Target, ribonuclease Z from Flavobacteriia (possibly one domain of it): MIIEKTDIATVIRNEKLSILDFFSNFSKNYAKFKNENLILDFSKSKGVDKENILLFLPIVKQHKNNGRSIVIILNEIEADNFPDEIIVVPTLVEGIDIIEMENIERDLGF

Starting antibody Fv: VH: QVQLVQSGAEVKKPGASVKVSCKASGYTFTDDILHWVRQAPGQGLEWMGETVSDDGPSTYNEKFKGKATMTRDTSTSTAYMELSSLRSEDTAVYYCTIAITGDIDRDYWGQGTLVTVSS VL: DIVMTQTPLSLSVTPGQPASISCRSSQSRLEYVLSYELEWYLQKPGQSPKLLIYKASIRASGVPDRFSGSGSGTDFTLKISRVEAEDVGVYYCFQFFLVTLTFGQGTKLEIK

Backbone model:
Amino acid sequence: MIIEKTDIATVIRNEKLSILDFFSNFSKNYAKFKNENLILDFSKSKGVDKENILLFLPIVKQHKNNGRSIVIILNEIEADNFPDEIIVVPTLVEGIDIIEMENIERDLGF
Amino acid sequence: QVQLVQSGAEVKKPGASVKVSCKASGYTFTDDILHWVRQAPGQGLEWMGETVSDDGPSTYNEKFKGKATMTRDTSTSTAYMELSSLRSEDTAVYYCTIAITGDIDRDYWGQGTLVTVSS
Amino acid sequence: DIVMTQTPLSLSVTPGQPASISCRSSQSRLEYVLSYELEWYLQKPGQSPKLLIYKASIRASGVPDRFSGSGSGTDFTLKISRVEAEDVGVYYCFQFFLVTLTFGQGTKLEIK
Repeated sequence: MIIEKTDIATVIRNEKLSILDFFSNFSKNYAKFKNENLILDFSKSKGVDKENILLFLPIVKQHKNNGRSIVIILNEIEADNFPDEIIVVPTLVEGIDIIEMENIERDLGF
Repeated sequence: QVQLVQSGAEVKKPGASVKVSCKASGYTFTDDILHWVRQAPGQGLEWMGETVSDDGPSTYNEKFKGKATMTRDTSTSTAYMELSSLRSEDTAVYYCTIAITGDIDRDYWGQGTLVTVSS
Repeated sequence: DIVMTQTPLSLSVTPGQPASISCRSSQSRLEYVLSYELEWYLQKPGQSPKLLIYKASIRASGVPDRFSGSGSGTDFTLKISRVEAEDVGVYYCFQFFLVTLTFGQGTKLEIK
């Protein structure tokens, strides 16, 4: 896992691992990130499918219950139903935009 | 060569406190989560909580909230667990263990610290 | 909370014979995710626990090939094809899920 902290979010990138290996590593390290806005960047990941992304549903639900944002970056989005809780966008710029919008909504009490 | 060395055995009276230390060596104390696990005499392993590498908040098993306080000192590569208001049922061996960037079989345990609570 | 149930809690085995230990998780919601979060530990007498198996089936470094893990969903098995005297101790299954980390009760392996 490659970790980059920004003003808006912590970006966690996968370049070398399978998504299952990444999920295991992220889950073991989740305590570090539980109070931060997160971007999970899979743009350089290979063989990512809908089942791989659905692995993150329990983490996404818990993270949102903590009052923080989590967004997934995936270049080639196969157009299937993701649960509403899971936000997948194709680029980092779009991920940052989502988090900025959600920060504004939280600041307004929404 | 990662090593975790814990402080020595302690004998305490009910109502006292104890602070167990866990010193890491052989790496920089940065990208890890340190866990505390207890083992009462004749019993199994029980996860107590975890600390992160910086001064972020610790995460506790609900059973140990208010009993245990877990901290780190990154300048000395040492983690601490303080147990307050000790009772006889707090008699156990307490282990520290680290998951370092846990992508593969890196599993390091301290030698354990026996805390005995008796009148 | 996740509950990890091991069976048997105690096992006496003649040297050279196989042994099998079962672990069942109360959590079934994310079956193959649970397989990736399932580990086996051995605590030899007077020692700290040591990792044997991770991701349900992968042996940790230095673990003999007589140890194997299998299973998926909520049901997992640790097998020892031929028990040796050095295998005595307590075996724990372990599962982590986010901020919830749970050991099974342990299975004591003895030589008879």

The site is largely helical. Target residues L20 to K32 form a mostly polar stretch that includes D21, N25, K28 and N29, while L55, P58 and I59 offer a nonpolar patch to the VL loops. Numbering runs sequentially along each chain; binder residues are marked VH or VL, and unmarked residues are the target's. Every structure and outcome here is computed, and none has been measured.

## Step 1: VH 103, VL 32 and 36

VH D103 grazes L17 and N25, VL Y32 hydrogen-bonds to the E51 backbone and touches L55, and VL Y36 rests on L20. What does VH D103L + VL Y32M + VL Y36F do?

Predicted binding is about the same, so the starting design remains the current lead. VH L103 finds no steady partner and VL M32 only brushes L20, but VL F36 covers L20, D21 and S24. Gains and losses may cancel.

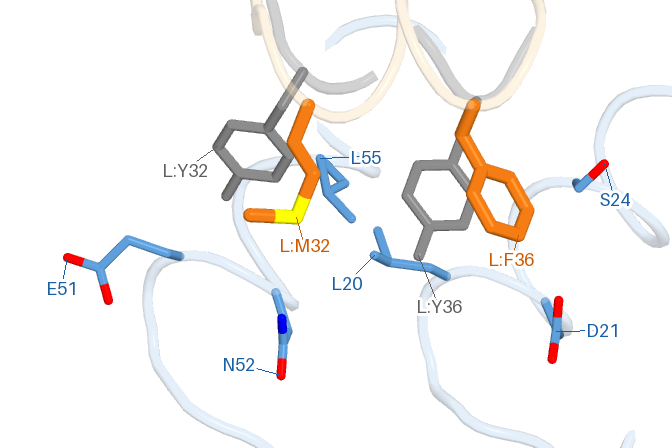
VL Y36F and VL Y32M near L20, D21, S24, E51 and L55, with old side chains gray, new ones orange and target residues blue. In every panel, a dashed line is a polar contact in that particular model; the description keeps to bonds found in a majority of the models.

## Step 2: VL 55

VL K55, in CDR-L2, forms a salt bridge with D21. How does VL K55Y compare?

Predicted affinity hardly moves, and the change is set aside. Tyrosine hydrogen-bonds to D21 and lies against S24, apparently a fair exchange for the charge pair.

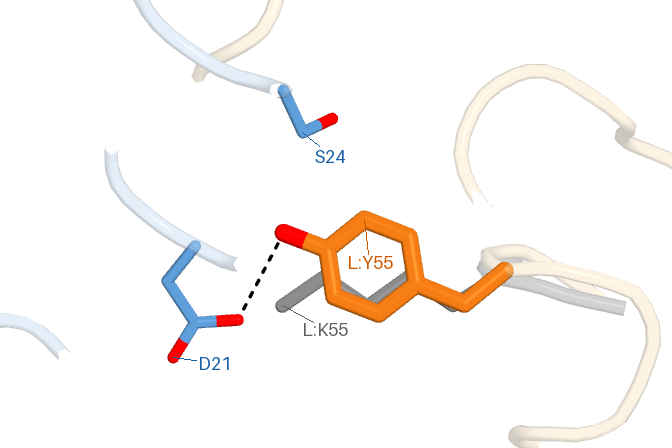
VL K55Y beside D21 and S24.

## Step 3: VH 33 and 101

VH I33 contacts N29 and K32, while VH T101, in CDR-H3, just reaches N29. What follows from VH I33V + VH T101L?

Predicted binding is much stronger, and this becomes the current lead. VH V33 keeps both partners and adds A31; VH L101 settles against M1, I3, N29 and F33. The pose shifts, and the backbones of VH I100 and VH G102 hydrogen-bond to N25. Burying leucine among nonpolar side chains probably helps, though neither change is tested alone.

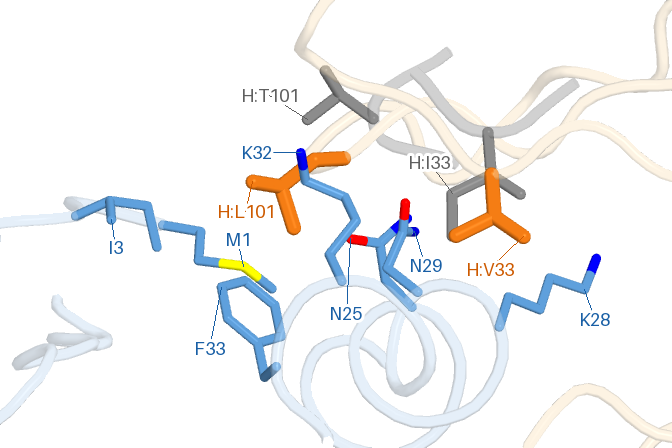
VH I33V and VH T101L among M1, I3, N29, K32 and F33.

## Step 4: VH 103, VL 33 and 39

VH D103 now bonds to N25 through its backbone, VL V33 touches F23 and L55, and VL E39 forms a salt bridge with K28. How does VH D103E + VL V33M + VL E39M fare?

Predicted affinity decreases sharply, so the current lead stays. The first two positions keep their partners, but VL M39 only skims K28. Leaving that lysine without its countercharge is the likeliest cost.

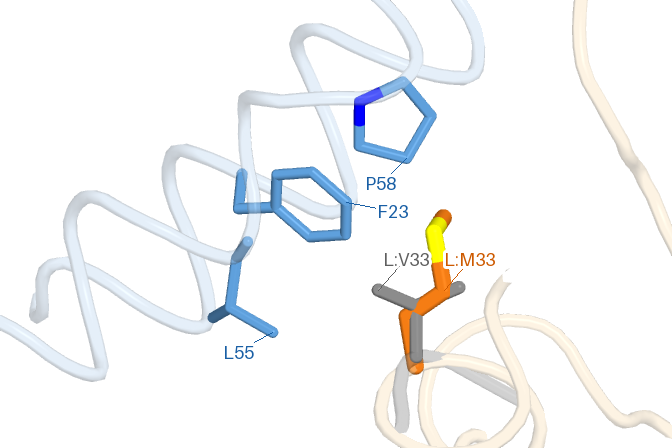
VL V33M beside F23, L55 and P58.

## Step 5: VL 39, 96 and 97

VL E39 pairs with K28; in CDR-L3, VL F96 lies over S27 and K28, and VL F97 over P58. What about VL E39V + VL F96I + VL F97Y?

The set is predicted to destabilize the complex greatly and is dropped. VL V39 has no lasting contact, VL I96 loses S27, and VL Y97 scarcely meets P58. VL E37 takes over the bridge to K28, but this seems unable to offset the thinner packing and lost acid.

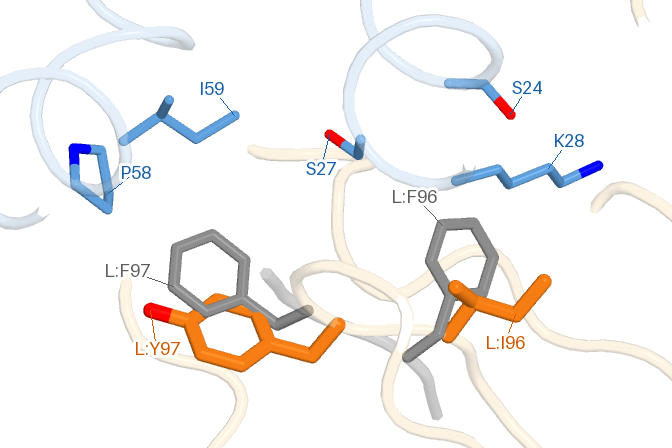
VL F96I and VL F97Y near S27, K28 and P58.

## Step 6: VH 100

VH I100 hydrogen-bonds to N25 through its backbone. What is the effect of VH I100S?

Predicted binding is weaker, and isoleucine stays. Serine only brushes N29. Its neighbor VH L101 gains a backbone bond to N25 but loses I3 and F33, and VH G102 lets go of N25. The isoleucine side chain probably helps by holding the loop in shape.

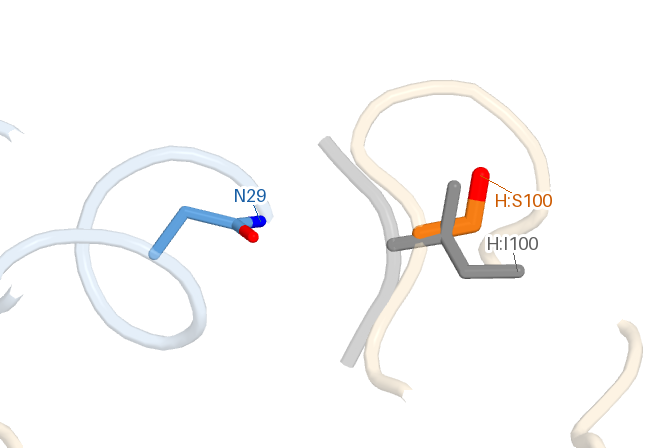
VH I100S next to N29.

## Step 7: VH 57 and 101

VH P57, in CDR-H2, grazes K34 and N35, and VH L101 sits against M1, I3, N29 and F33. What does VH P57E + VH L101M bring?

Predicted affinity decreases, leaving the current lead in place. VH E57 gains a salt bridge to K34 and a hydrogen bond to N35, but VH M101 loses I3. Snug nonpolar packing may be worth more than these polar links.

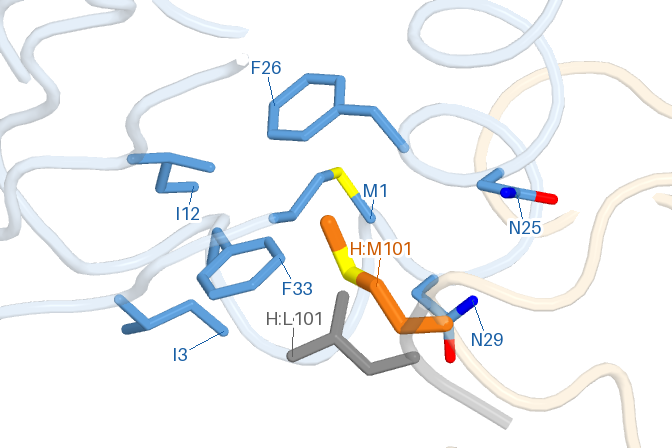
VH L101M near M1, I3, N29 and F33.

## Step 8: VH 101 and VL 96

VH L101 occupies the pocket of M1, I3, N29 and F33, and VL F96 covers S27 and K28. Where does VH L101I + VL F96P land?

The pair is predicted to destabilize the complex and is not kept. VH I101 reaches only N29 and K32, VL P96 makes no steady contact, and CDR-H3 loses backbone bonds to N25. Isoleucine branches closer to the backbone than leucine and may fit poorly, though proline could be equally responsible.

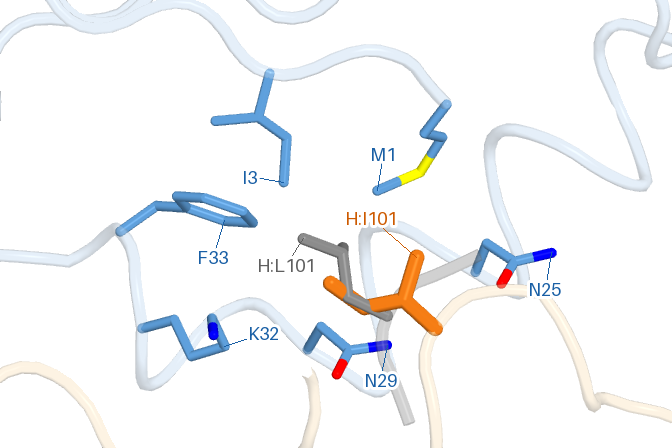
VH L101I near M1, I3, N29, K32 and F33.

## Step 9: VH 33 and 103, VL 36

VH V33 touches N29, A31 and K32, the VH D103 backbone bonds to N25, and VL Y36 meets L20 and L55. What happens with VH V33S + VH D103S + VL Y36F?

Predicted binding is far weaker, and the current lead stands. The complex cannot be modelled reliably, so contacts offer no explanation. VL Y36F belonged to a neutral set in step 1, which casts tentative suspicion on the serines.

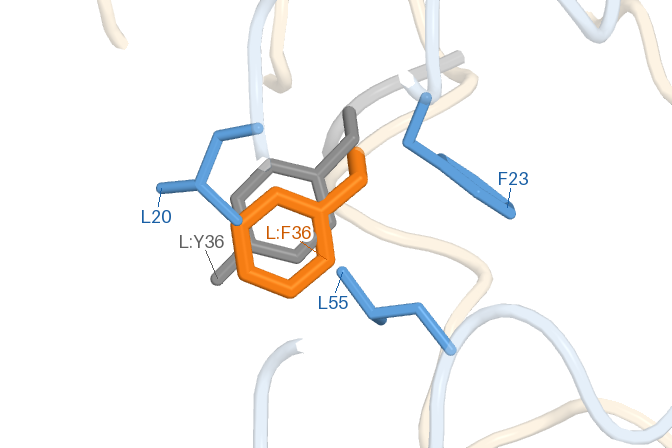
VL Y36F with L20, F23 and L55.

## Step 10: VH 99

VH A99 rests against K28. What comes of VH A99T?

Predicted affinity increases, making this the current lead. Threonine keeps K28 and hydrogen-bonds to N29, while VL Y36 gains a backbone bond to S24. A slightly larger side chain with a hydroxyl seems to suit this polar part of the helix.

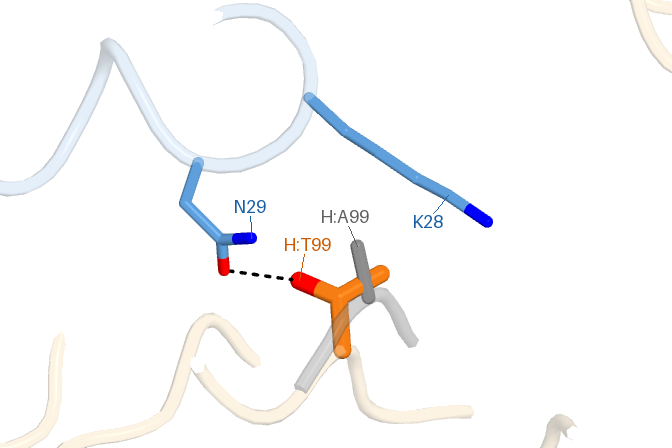
VH A99T beside K28 and N29.

## Step 11: VH 57 and 103, VL 37

VH P57 brushes N35, the VH D103 backbone bonds to N25, and VL E37 touches F23 and hydrogen-bonds to S27. How does VH P57E + VH D103E + VL E37V perform?

Together they are predicted to stabilize the complex, and all join the current lead. VH E57 hydrogen-bonds to N35, VH E103 keeps N25, and VL F97 gains I59. Yet VL V37 only skims its partners and VH T99 loses its bond to N29, so the contacts do not fully explain the gain. Both VH changes appeared in earlier losing sets, suggesting that their companions caused those losses.

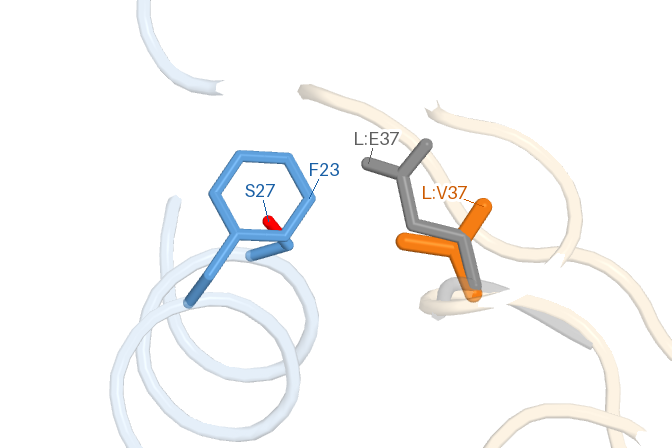
VL E37V near F23 and S27.

## Step 12: VH 99 and 101

VH T99 touches K28 and N29, and VH L101 contacts M1, I3, N29, K32 and F33. What does VH T99P + VH L101E do?

Predicted affinity decreases steeply, and both are discarded. VH P99 retains only K28. VH E101 hydrogen-bonds to N25 and the M1 backbone but abandons I3 and F33, and neighboring backbone bonds to N25 vanish. A carboxylate probably suits the nonpolar pocket poorly, and proline may distort the loop.

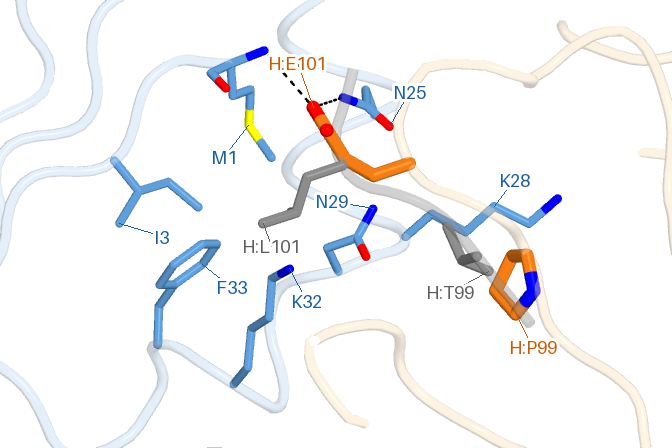
VH L101E and VH T99P among M1, I3, N25, K28, N29 and F33.

## Step 13: VL 37 and 96

VL V37 grazes F23 and S27, while VL F96 lies across S27 and K28. How does VL V37I + VL F96H compare?

Predicted binding is weaker, so the current lead holds. VL I37 is as loosely engaged as valine, and VL H96 loses S27, as isoleucine and proline did. Phenylalanine's broad ring may be needed there. VH D54 also comes near the like-charged E36, a possible further cost.

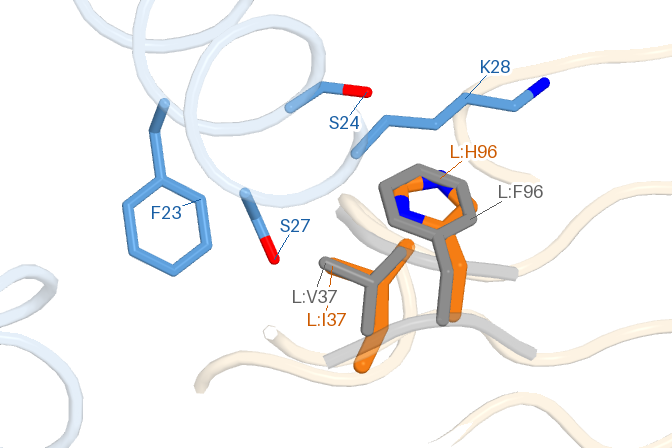
VL F96H and VL V37I near F23, S27 and K28.

## Step 14: VH 101 and VL 97

VH L101 fills the pocket beside M1, I3 and F33, and VL F97 meets P58 and I59. What results from VH L101M + VL F97R?

The pair is predicted to destabilize the complex and is left behind. Methionine again misses I3. VL R97 touches F23 and P58 and bonds to the L55 backbone but loses I59, while VL Y32 loses L55 and VL V33 loses F23. Poorer nonpolar packing on either chain could be the reason.

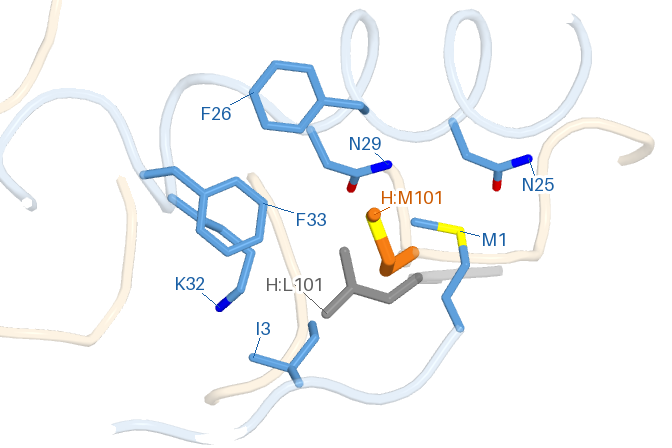
VH L101M near M1, I3, N25, N29 and F33.

## Step 15: VL 35 and 36

VL S35 has no steady partner; VL Y36 touches L20, F23 and L55 and bonds to S24 through its backbone. What about VL S35Y + VL Y36L?

Predicted affinity is essentially unchanged, and the current lead is retained. VL Y35 just reaches L20, and VL L36 keeps everything but L55. Position 36 appears to accept various bulky, mostly nonpolar side chains.

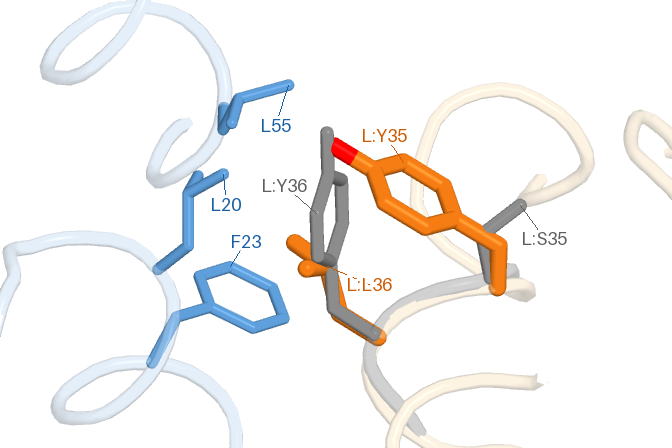
VL Y36L and VL S35Y near L20, F23 and L55.

## The resulting design

The best design comes from step 11 and carries VH I33V + VH P57E + VH A99T + VH T101L + VH D103E + VL E37V. Its predicted binding is much stronger than at the start, and its interface is modelled with confidence.

Final sequence: VH: QVQLVQSGAEVKKPGASVKVSCKASGYTFTDDVLHWVRQAPGQGLEWMGETVSDDGESTYNEKFKGKATMTRDTSTSTAYMELSSLRSEDTAVYYCTITILGEIDRDYWGQGTLVTVSS VL: DIVMTQTPLSLSVTPGQPASISCRSSQSRLEYVLSYVLEWYLQKPGQSPKLLIYKASIRASGVPDRFSGSGSGTDFTLKISRVEAEDVGVYYCFQFFLVTLTFGQGTKLEIK

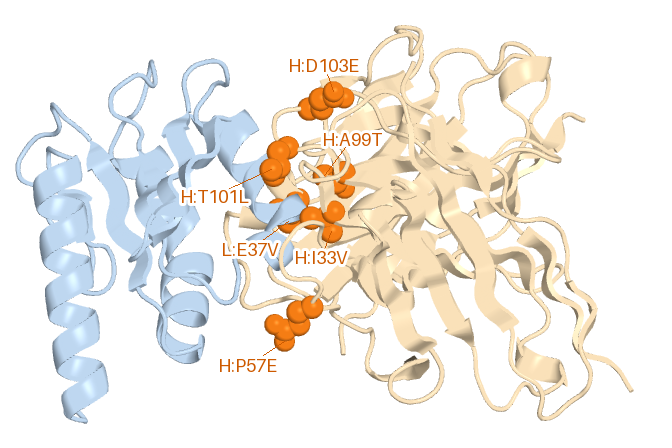
The final complex, with the target pale blue, the binder pale orange and side chains that differ from the start as orange spheres.

## What this target wants

The predictions favor leucine at VH 101, reaching M1, I3 and F33, within a CDR-H3 whose backbone bonds to N25. Single changes support isoleucine over serine at VH 100 and threonine over alanine at VH 99. Evidence from combined changes favors valine at VH 33 against N29, an acid at VL 39 for K28, and phenylalanines at VL 96, over S27 and K28, and VL 97, over P58 and I59. VL 36 and VL 55 look more permissive.

Avoid charge or a different shape at VH 101, removing the acid at VL 39, and replacing the CDR-L3 phenylalanines. In these models, new polar contacts do not make up for lost packing in the pocket around I3 and F33.